User: How can a binder cover a greasy patch ringed by acidic side chains? The target is an acyl carrier protein from Eubacteriales, and the design is a 74-residue minibinder.

Target: MIDKLRKIISENIFVEMENLEKLSSNDKLTNIGLDSINLIYIIGEIEEQFGFNFIDEELFLENFETLEKISDLINKRKNVNIDDSRIKK

Starting binder: QPPLYEGMSPEVILEFFEWLVRKNPKYARHPERFRKKLEEIKDPKEREDKLRRYLKRAYLLLPEAFEEFVEERQ

A model of the two together, with the target as the first chain:
């Protein structure tokens, strides 16, 4: 998951993967150029590559400002859609 | 009342994203990549649905830019 997320970010902020790999999961991505414009495309890539859609209430720059926050949102959405089906056996 | 962006044609939506790049030239590659991804989708309804989802994200993340675009078109 994290490597796939880093690749999406690098392609849309135009930073080297090496620079993303040096960030801790809590470092703010706005420090390397994340903003509301490139986030439009980052969110779209995440939805396509991970197979889910974020809800409207999640679409704020603050919610995507670190790798940890983005990872948590992805896991929350994927688990709701997938785990509910599997719980019923 | 539905939001004004829900009534925009696919052509106008694409115009919005190109306008956004003209205001912020460092993002010039995003519309090109996005257009290529849309061309890979063969179903016209699926293409339009994807385009509208991107517009919705833009409206939620940049509501003032959307309003400025609408005003400039008048």
């Amino acid at each position: 998951m994290i490597d796939k997320l880093r690749k999406i970010i690098s392609e849309n902020i135009f930073v080297e993967m090496e620079n993303l790999e040096k960030l801790s999961s809590n470092d703010k991505l706005t420090n390397i150029g994340l903003d509301s414009i490139n986030l439009i495309y980052i969110i779209g890539e995440i939805e396509e590559q991970f197979g889910f859609n974020f809800i409207d209430e999640e679409l704020f720059l603050e919610n995507f400002e670190t790798l940890e926050k983005i990872s948590d949102l992805i896991n929350k959405r994927k688990n709701v859609n997938i785990d509910d089906s599997r719980i019923k056996k | 009342q539905p939001p004004l962006y829900e009534g925009m044609s696919p052509e106008v939506i694409l115009e919005f994203f190109e306008w956004l790049v003209r205001k912020n030239p460092k993002y010039a590659r995003h519309p090109e990549r996005f257009r290529k991804k849309l061309e890979e989708i063969k179903d016209p309804k699926e293409r339009e649905d994807k385009l509208r989802r991107y517009l919705k994200r833009a409206y939620l993340l940049l509501p003032e830019a959307f309003e400025e675009f609408v005003e400039e078109r008048q």

Reply: It has to fit exposed isoleucines and a tyrosine while giving the surrounding carboxylates either partners or access to water. The structures and outcomes discussed here are computed predictions, plausible but untested by experiment.

User: What does changing the binder's arginine 57 to leucine do?

Reply: The mutant is predicted to bind better and becomes the working design. This third-helix position gives up a salt bridge to target Glu47, keeps target Ile43 and reaches target Leu59, suggesting that a nonpolar side chain suits it.

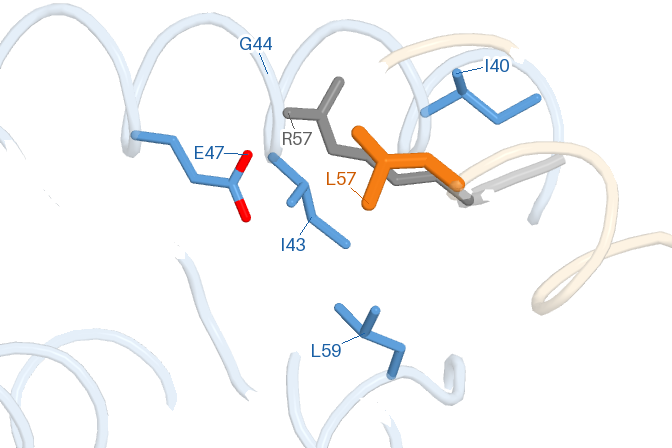
Arginine 57 to leucine, with the old side chain gray, the new one orange and target residues, including Ile43, Glu47 and Leu59, blue. Dashes in these pictures mark polar contacts in a single prediction; a bond that most other predictions lack is treated as absent in the text.

User: And glutamine 1 to serine, arginine 33 to lysine and leucine 62 to alanine?

Reply: The predicted effect is neutral, so none is kept. Binder position 1 has no lasting target contact either way. Lys33 retains target Glu11 but loses Glu45 and Asn12, while the binder's Ala62 only grazes target Ser36 and Ile37.

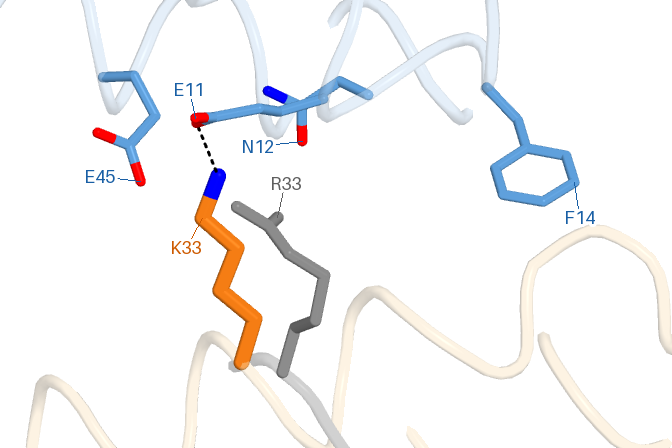
Arginine 33 to lysine, near target Glu11, Asn12 and Glu45.

User: What about arginine 29 to asparagine, arginine 33 to serine and alanine 58 to lysine?

Reply: This mutant is predicted to bind worse. In the binder, Asn29 still meets target Phe14, Ser33 loses both salt bridges, and Lys58 hydrogen-bonds to target Tyr41 as binder Phe17 loses that ring. Lost charge pairing or crowding could be responsible.

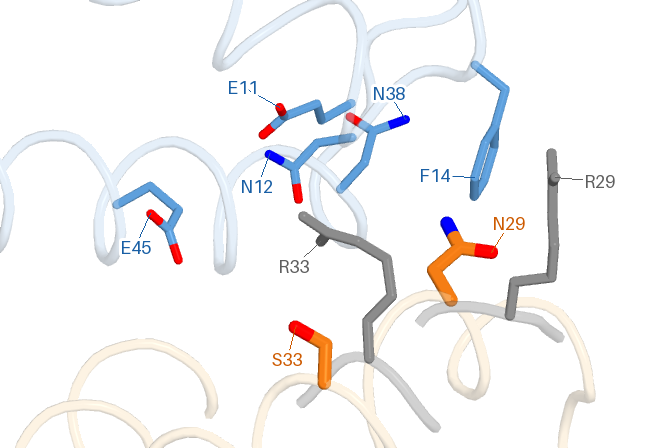
Arginine 33 to serine and arginine 29 to asparagine, near target Glu11, Phe14 and Glu45.

User: Glycine 7 to arginine with arginine 33 to lysine?

Reply: They come out level in the prediction. The binder's loop position 7 stays off the interface, and Lys33, in the second helix, again pairs only with target Glu11. Arginine's extra contacts appear dispensable.

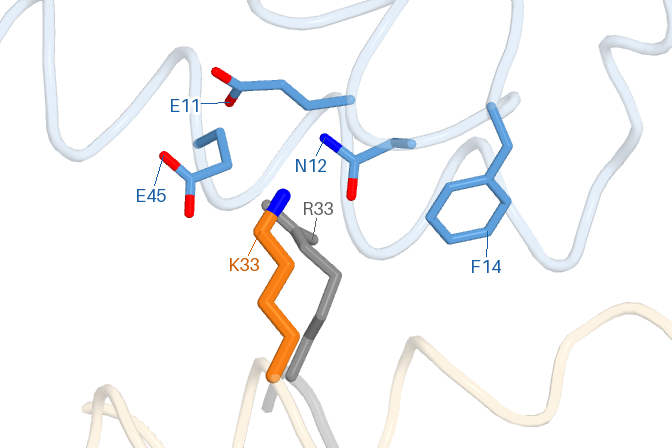
Arginine 33 to lysine, beside target Glu11 and Glu45.

User: What does leucine 62 to alanine do alone?

Reply: Predicted binding is about the same, so leucine stays. The shortened loop residue largely releases target Ser36 and Ile37, but binder Leu61 picks up target Ser36, Ile43 and Leu59, perhaps compensating.

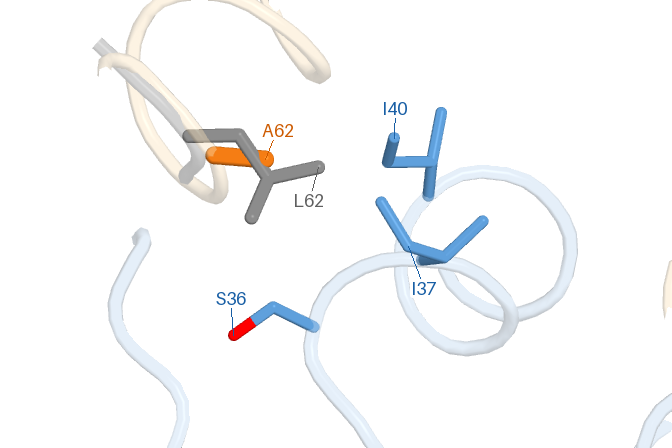
Leucine 62 to alanine, beside target Ser36 and Ile37.

User: And histidine 30 to asparagine with arginine 33 to lysine?

Reply: The predicted effect is neutral, and neither is retained. Binder Asn30 preserves the hydrogen bond to target Asn12's backbone and contact with Tyr41, while losing Phe14 and Asn38. Binder Lys33 holds only target Glu11.

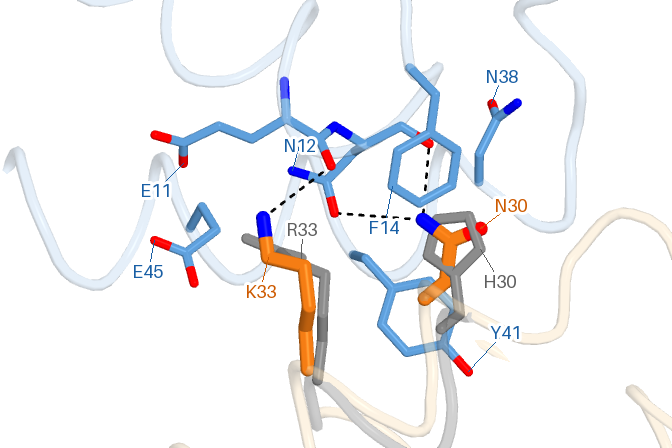
Histidine 30 to asparagine and arginine 33 to lysine, near target Glu11, Asn12 and Tyr41.

User: How about proline 31 to leucine and alanine 58 to glycine?

Reply: This mutant comes out far ahead in the prediction and becomes the working design. The contacts don't explain it: binder Leu31 only brushes target Tyr41, and binder Gly58 touches target Ile40 less than alanine does. Replacing proline might help the second helix, or glycine might allow a closer fit, but neither change is isolated.

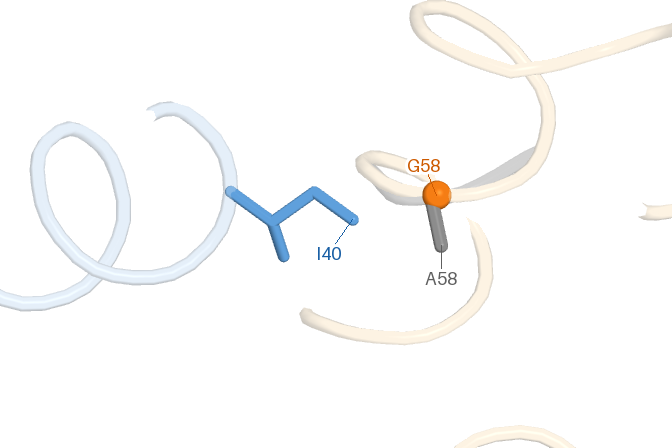
Alanine 58 to glycine, beside target Ile40.

User: Tyrosine 54 to aspartate?

Reply: That is predicted to destabilize the complex. The binder's tyrosine lies against target Tyr41, Gly44 and Glu48, hydrogen-bonding to that glutamate. Aspartate hardly reaches the target and brings negative charge toward an acidic surface, both plausible costs.

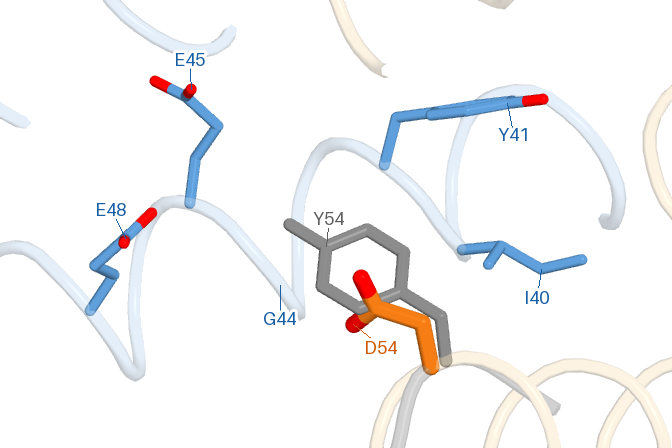
Tyrosine 54 to aspartate, near target Tyr41, Gly44 and Glu48.

User: What of tyrosine 54 to tryptophan, with histidine 30 to asparagine and leucine 31 to valine?

Reply: The predicted effect is negative. Binder Trp54 covers target Tyr41 and Gly44 but loses Glu48. Binder Asn30 keeps its backbone partner, and Val31, like leucine, skims target Tyr41. Losing the tyrosine hydroxyl may matter, though the other changes could contribute.

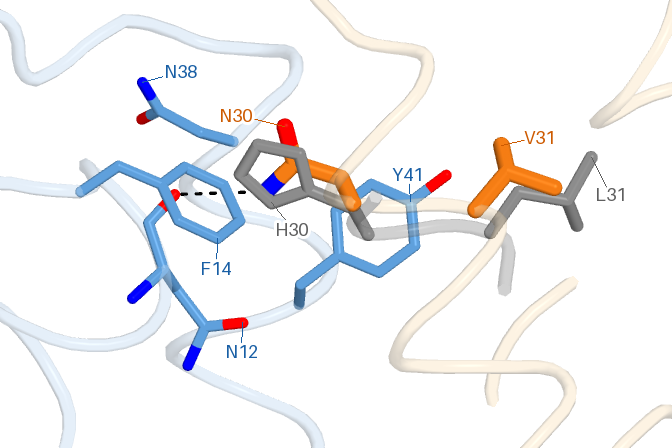
Histidine 30 to asparagine and leucine 31 to valine, near target Asn12, Phe14 and Tyr41.

User: Tryptophan 19 to phenylalanine, histidine 30 to asparagine and glutamate 64 to glycine?

Reply: The mutant is predicted to bind more tightly, and all three carry forward. Binder positions 19 and 64 stay off the interface, and Asn30 keeps histidine's bond to target Asn12. A new salt bridge from binder Lys26 to target Asp35 may help, as may shedding a negative charge.

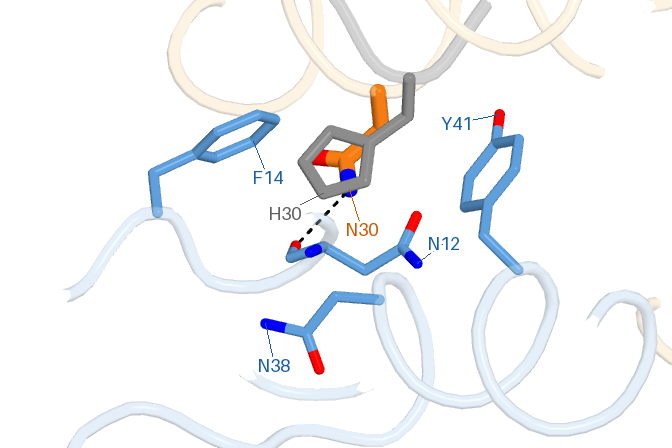
Histidine 30 to asparagine, near target Asn12, Phe14 and Tyr41.

User: And lysine 37 to arginine, leucine 57 to phenylalanine and glycine 58 to glutamate?

Reply: These come out far behind in the prediction. Binder Arg37 keeps the salt bridges to target Glu45 and Glu48, and binder Phe57 spreads over more surface. But it and Glu58 both press against target Ile40, while binder Phe17 loses target Ile40 and Tyr41. Bulk or charge probably disrupts the nonpolar center.

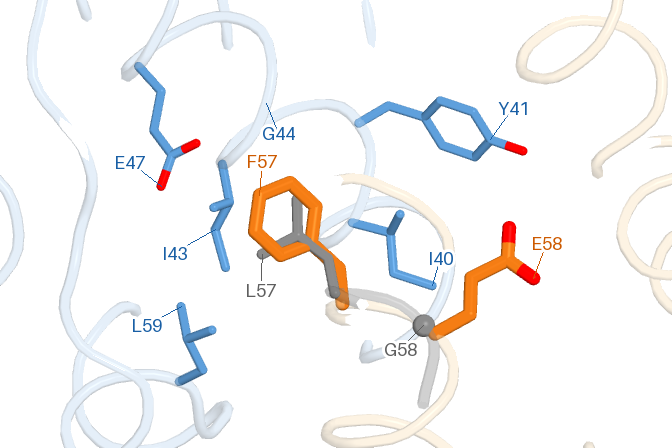
Leucine 57 to phenylalanine and glycine 58 to glutamate, near target Ile40, Tyr41 and Ile43.

User: Arginine 33 to tyrosine, leucine 57 to arginine and leucine 62 to proline?

Reply: The mutant is predicted to bind much more weakly. Binder Tyr33 forfeits the bridges to target Glu11 and Glu45, and binder Arg57 trades target Leu59 for Glu47. Proline shifts from target Ser36 to Ile40. Binder Arg53 and Tyr54 also lose hydrogen bonds, so the damage may be spread out.

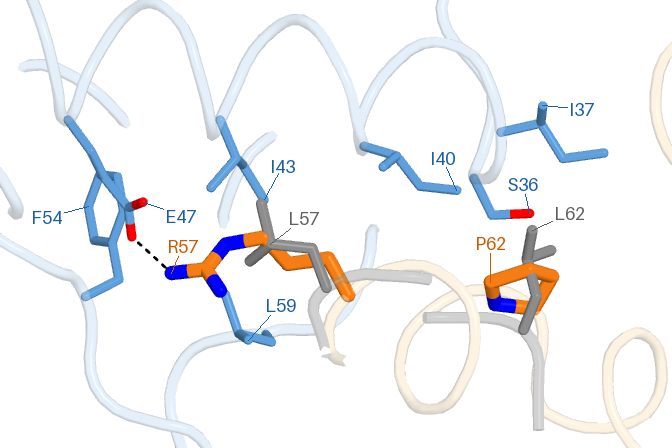
Leucine 57 to arginine and leucine 62 to proline, near target Ile37, Ile40 and Glu47.

User: What about phenylalanine 17 to isoleucine with leucine 20 to phenylalanine?

Reply: The predicted effect is strongly negative. In the binder's first helix, Ile17 loses target Ile40 and scarcely reaches Tyr41, while binder Phe20 loses even leucine's light contacts. A ring at 20 apparently cannot replace one at 17.

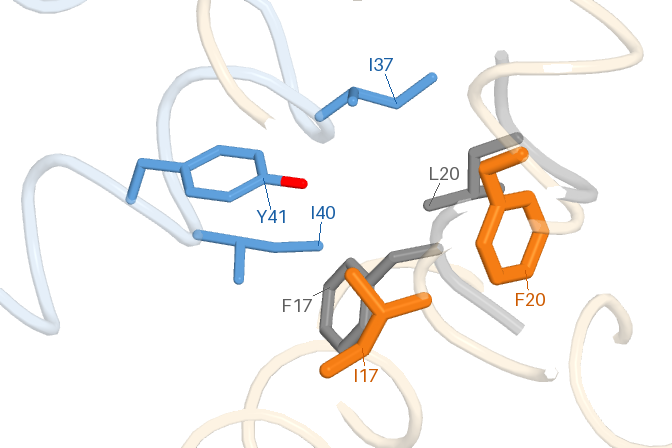
Phenylalanine 17 to isoleucine and leucine 20 to phenylalanine, near target Ile37, Ile40 and Tyr41.

User: Tyrosine 27 to valine, lysine 50 to asparagine and leucine 62 to valine?

Reply: This mutant is predicted to bind worse. Binder Val27 loses the hydrogen bond to target Asp35, and binder Asn50 swaps a salt bridge with target Glu48 for a hydrogen bond. Binder Val62 keeps leucine's partners, so the polar losses seem likelier causes.

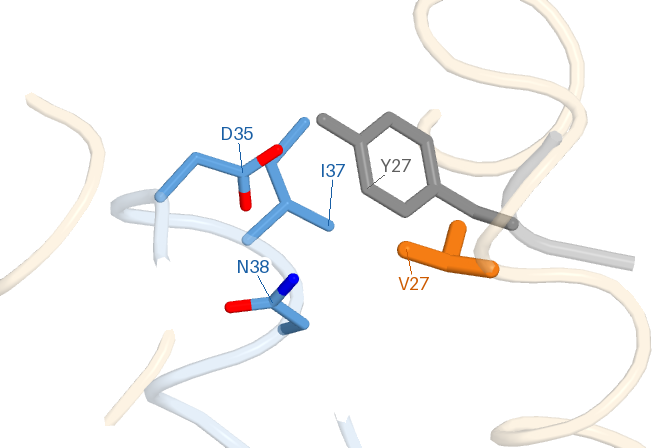
Tyrosine 27 to valine, near target Asp35, Ile37 and Asn38.

User: And glutamine 1 to serine, isoleucine 13 to valine and leucine 20 to valine?

Reply: Together they are predicted to stabilize the complex, and they join the working design. Binder Val20 settles against target Ile37, which leucine only grazes, while positions 1 and 13 remain off the interface. That fit may help, although binder Lys26 and Lys37 lose their salt bridges.

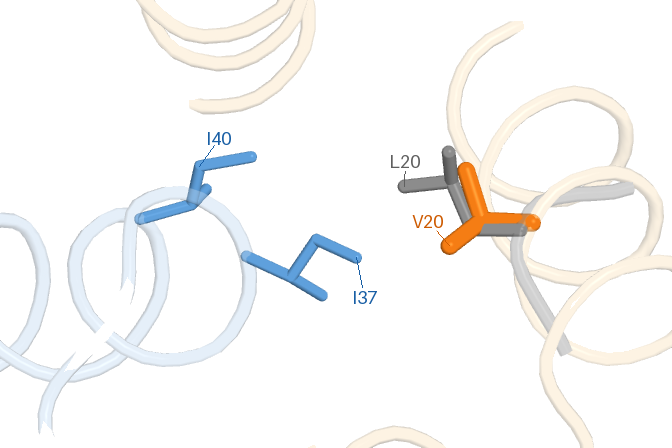
Leucine 20 to valine, beside target Ile37 and Ile40.

User: Arginine 53 to tyrosine with leucine 61 to serine?

Reply: The mutant is predicted to bind far worse. Binder Tyr53 replaces the salt bridge to target Glu47 with a hydrogen bond and loses target Phe54's backbone. Binder Ser61 loses target Leu39, and binder Tyr54 slips off target Tyr41. Either change could be responsible.

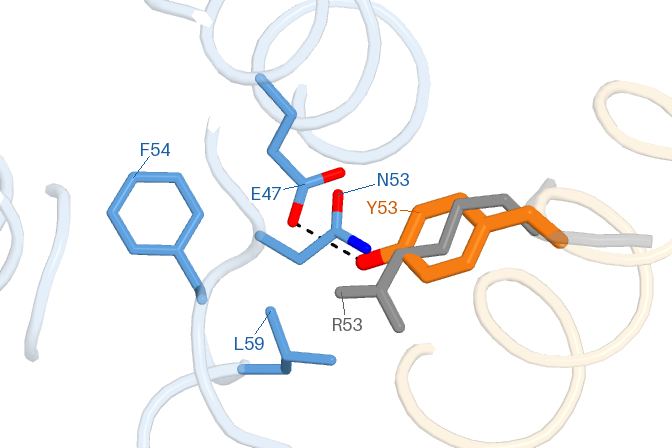
Arginine 53 to tyrosine, near target Glu47, Asn53 and Phe54.

User: Which design is best overall, and what does this target want?

Reply: The working design, which is predicted to bind far better than the start, with a confidently modelled interface. Its new residues are Ser1, Val13, Phe19, Val20, Asn30, Leu31, Leu57, Gly58 and Gly64.

Final binder: SPPLYEGMSPEVVLEFFEFVVRKNPKYARNLERFRKKLEEIKDPKEREDKLRRYLKLGYLLLPGAFEEFVEERQ

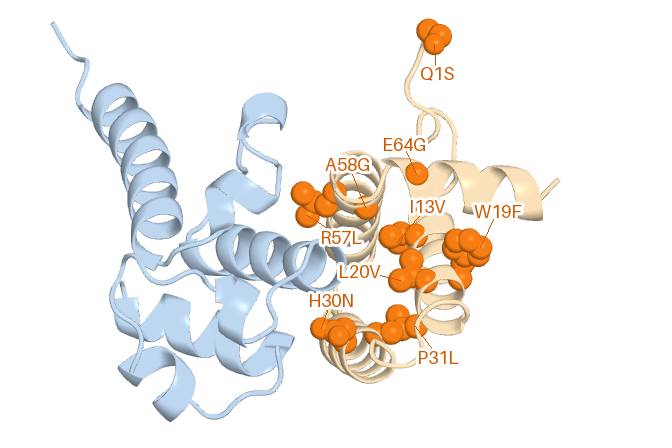
The final complex, with the target pale blue, the binder pale orange and side chains that differ from the start as orange spheres.

The predictions favor a nonpolar center. The binder's aromatic Phe17 and Tyr54 meet target Tyr41, while its aliphatic Val20, Leu57 and Leu61 cover target Ile37, Leu39, Ile40, Ile43 and Leu59. They also favor binder Gly58 together with Leu31.

Around the rim, they favor positive side chains at binder positions 33, 50 and 53, facing target glutamates, and hydrogen-bond donors at 27 and 30. Position 62 tolerates alanine.

They argue against charge at binder position 57, long charged residues at 58, replacing the rings at 17 or 54, and a small polar residue at 61. Most of these preferences are inferred from combined changes; only leucine over arginine at 57 and tyrosine over aspartate at 54 are predicted advantages seen in isolation.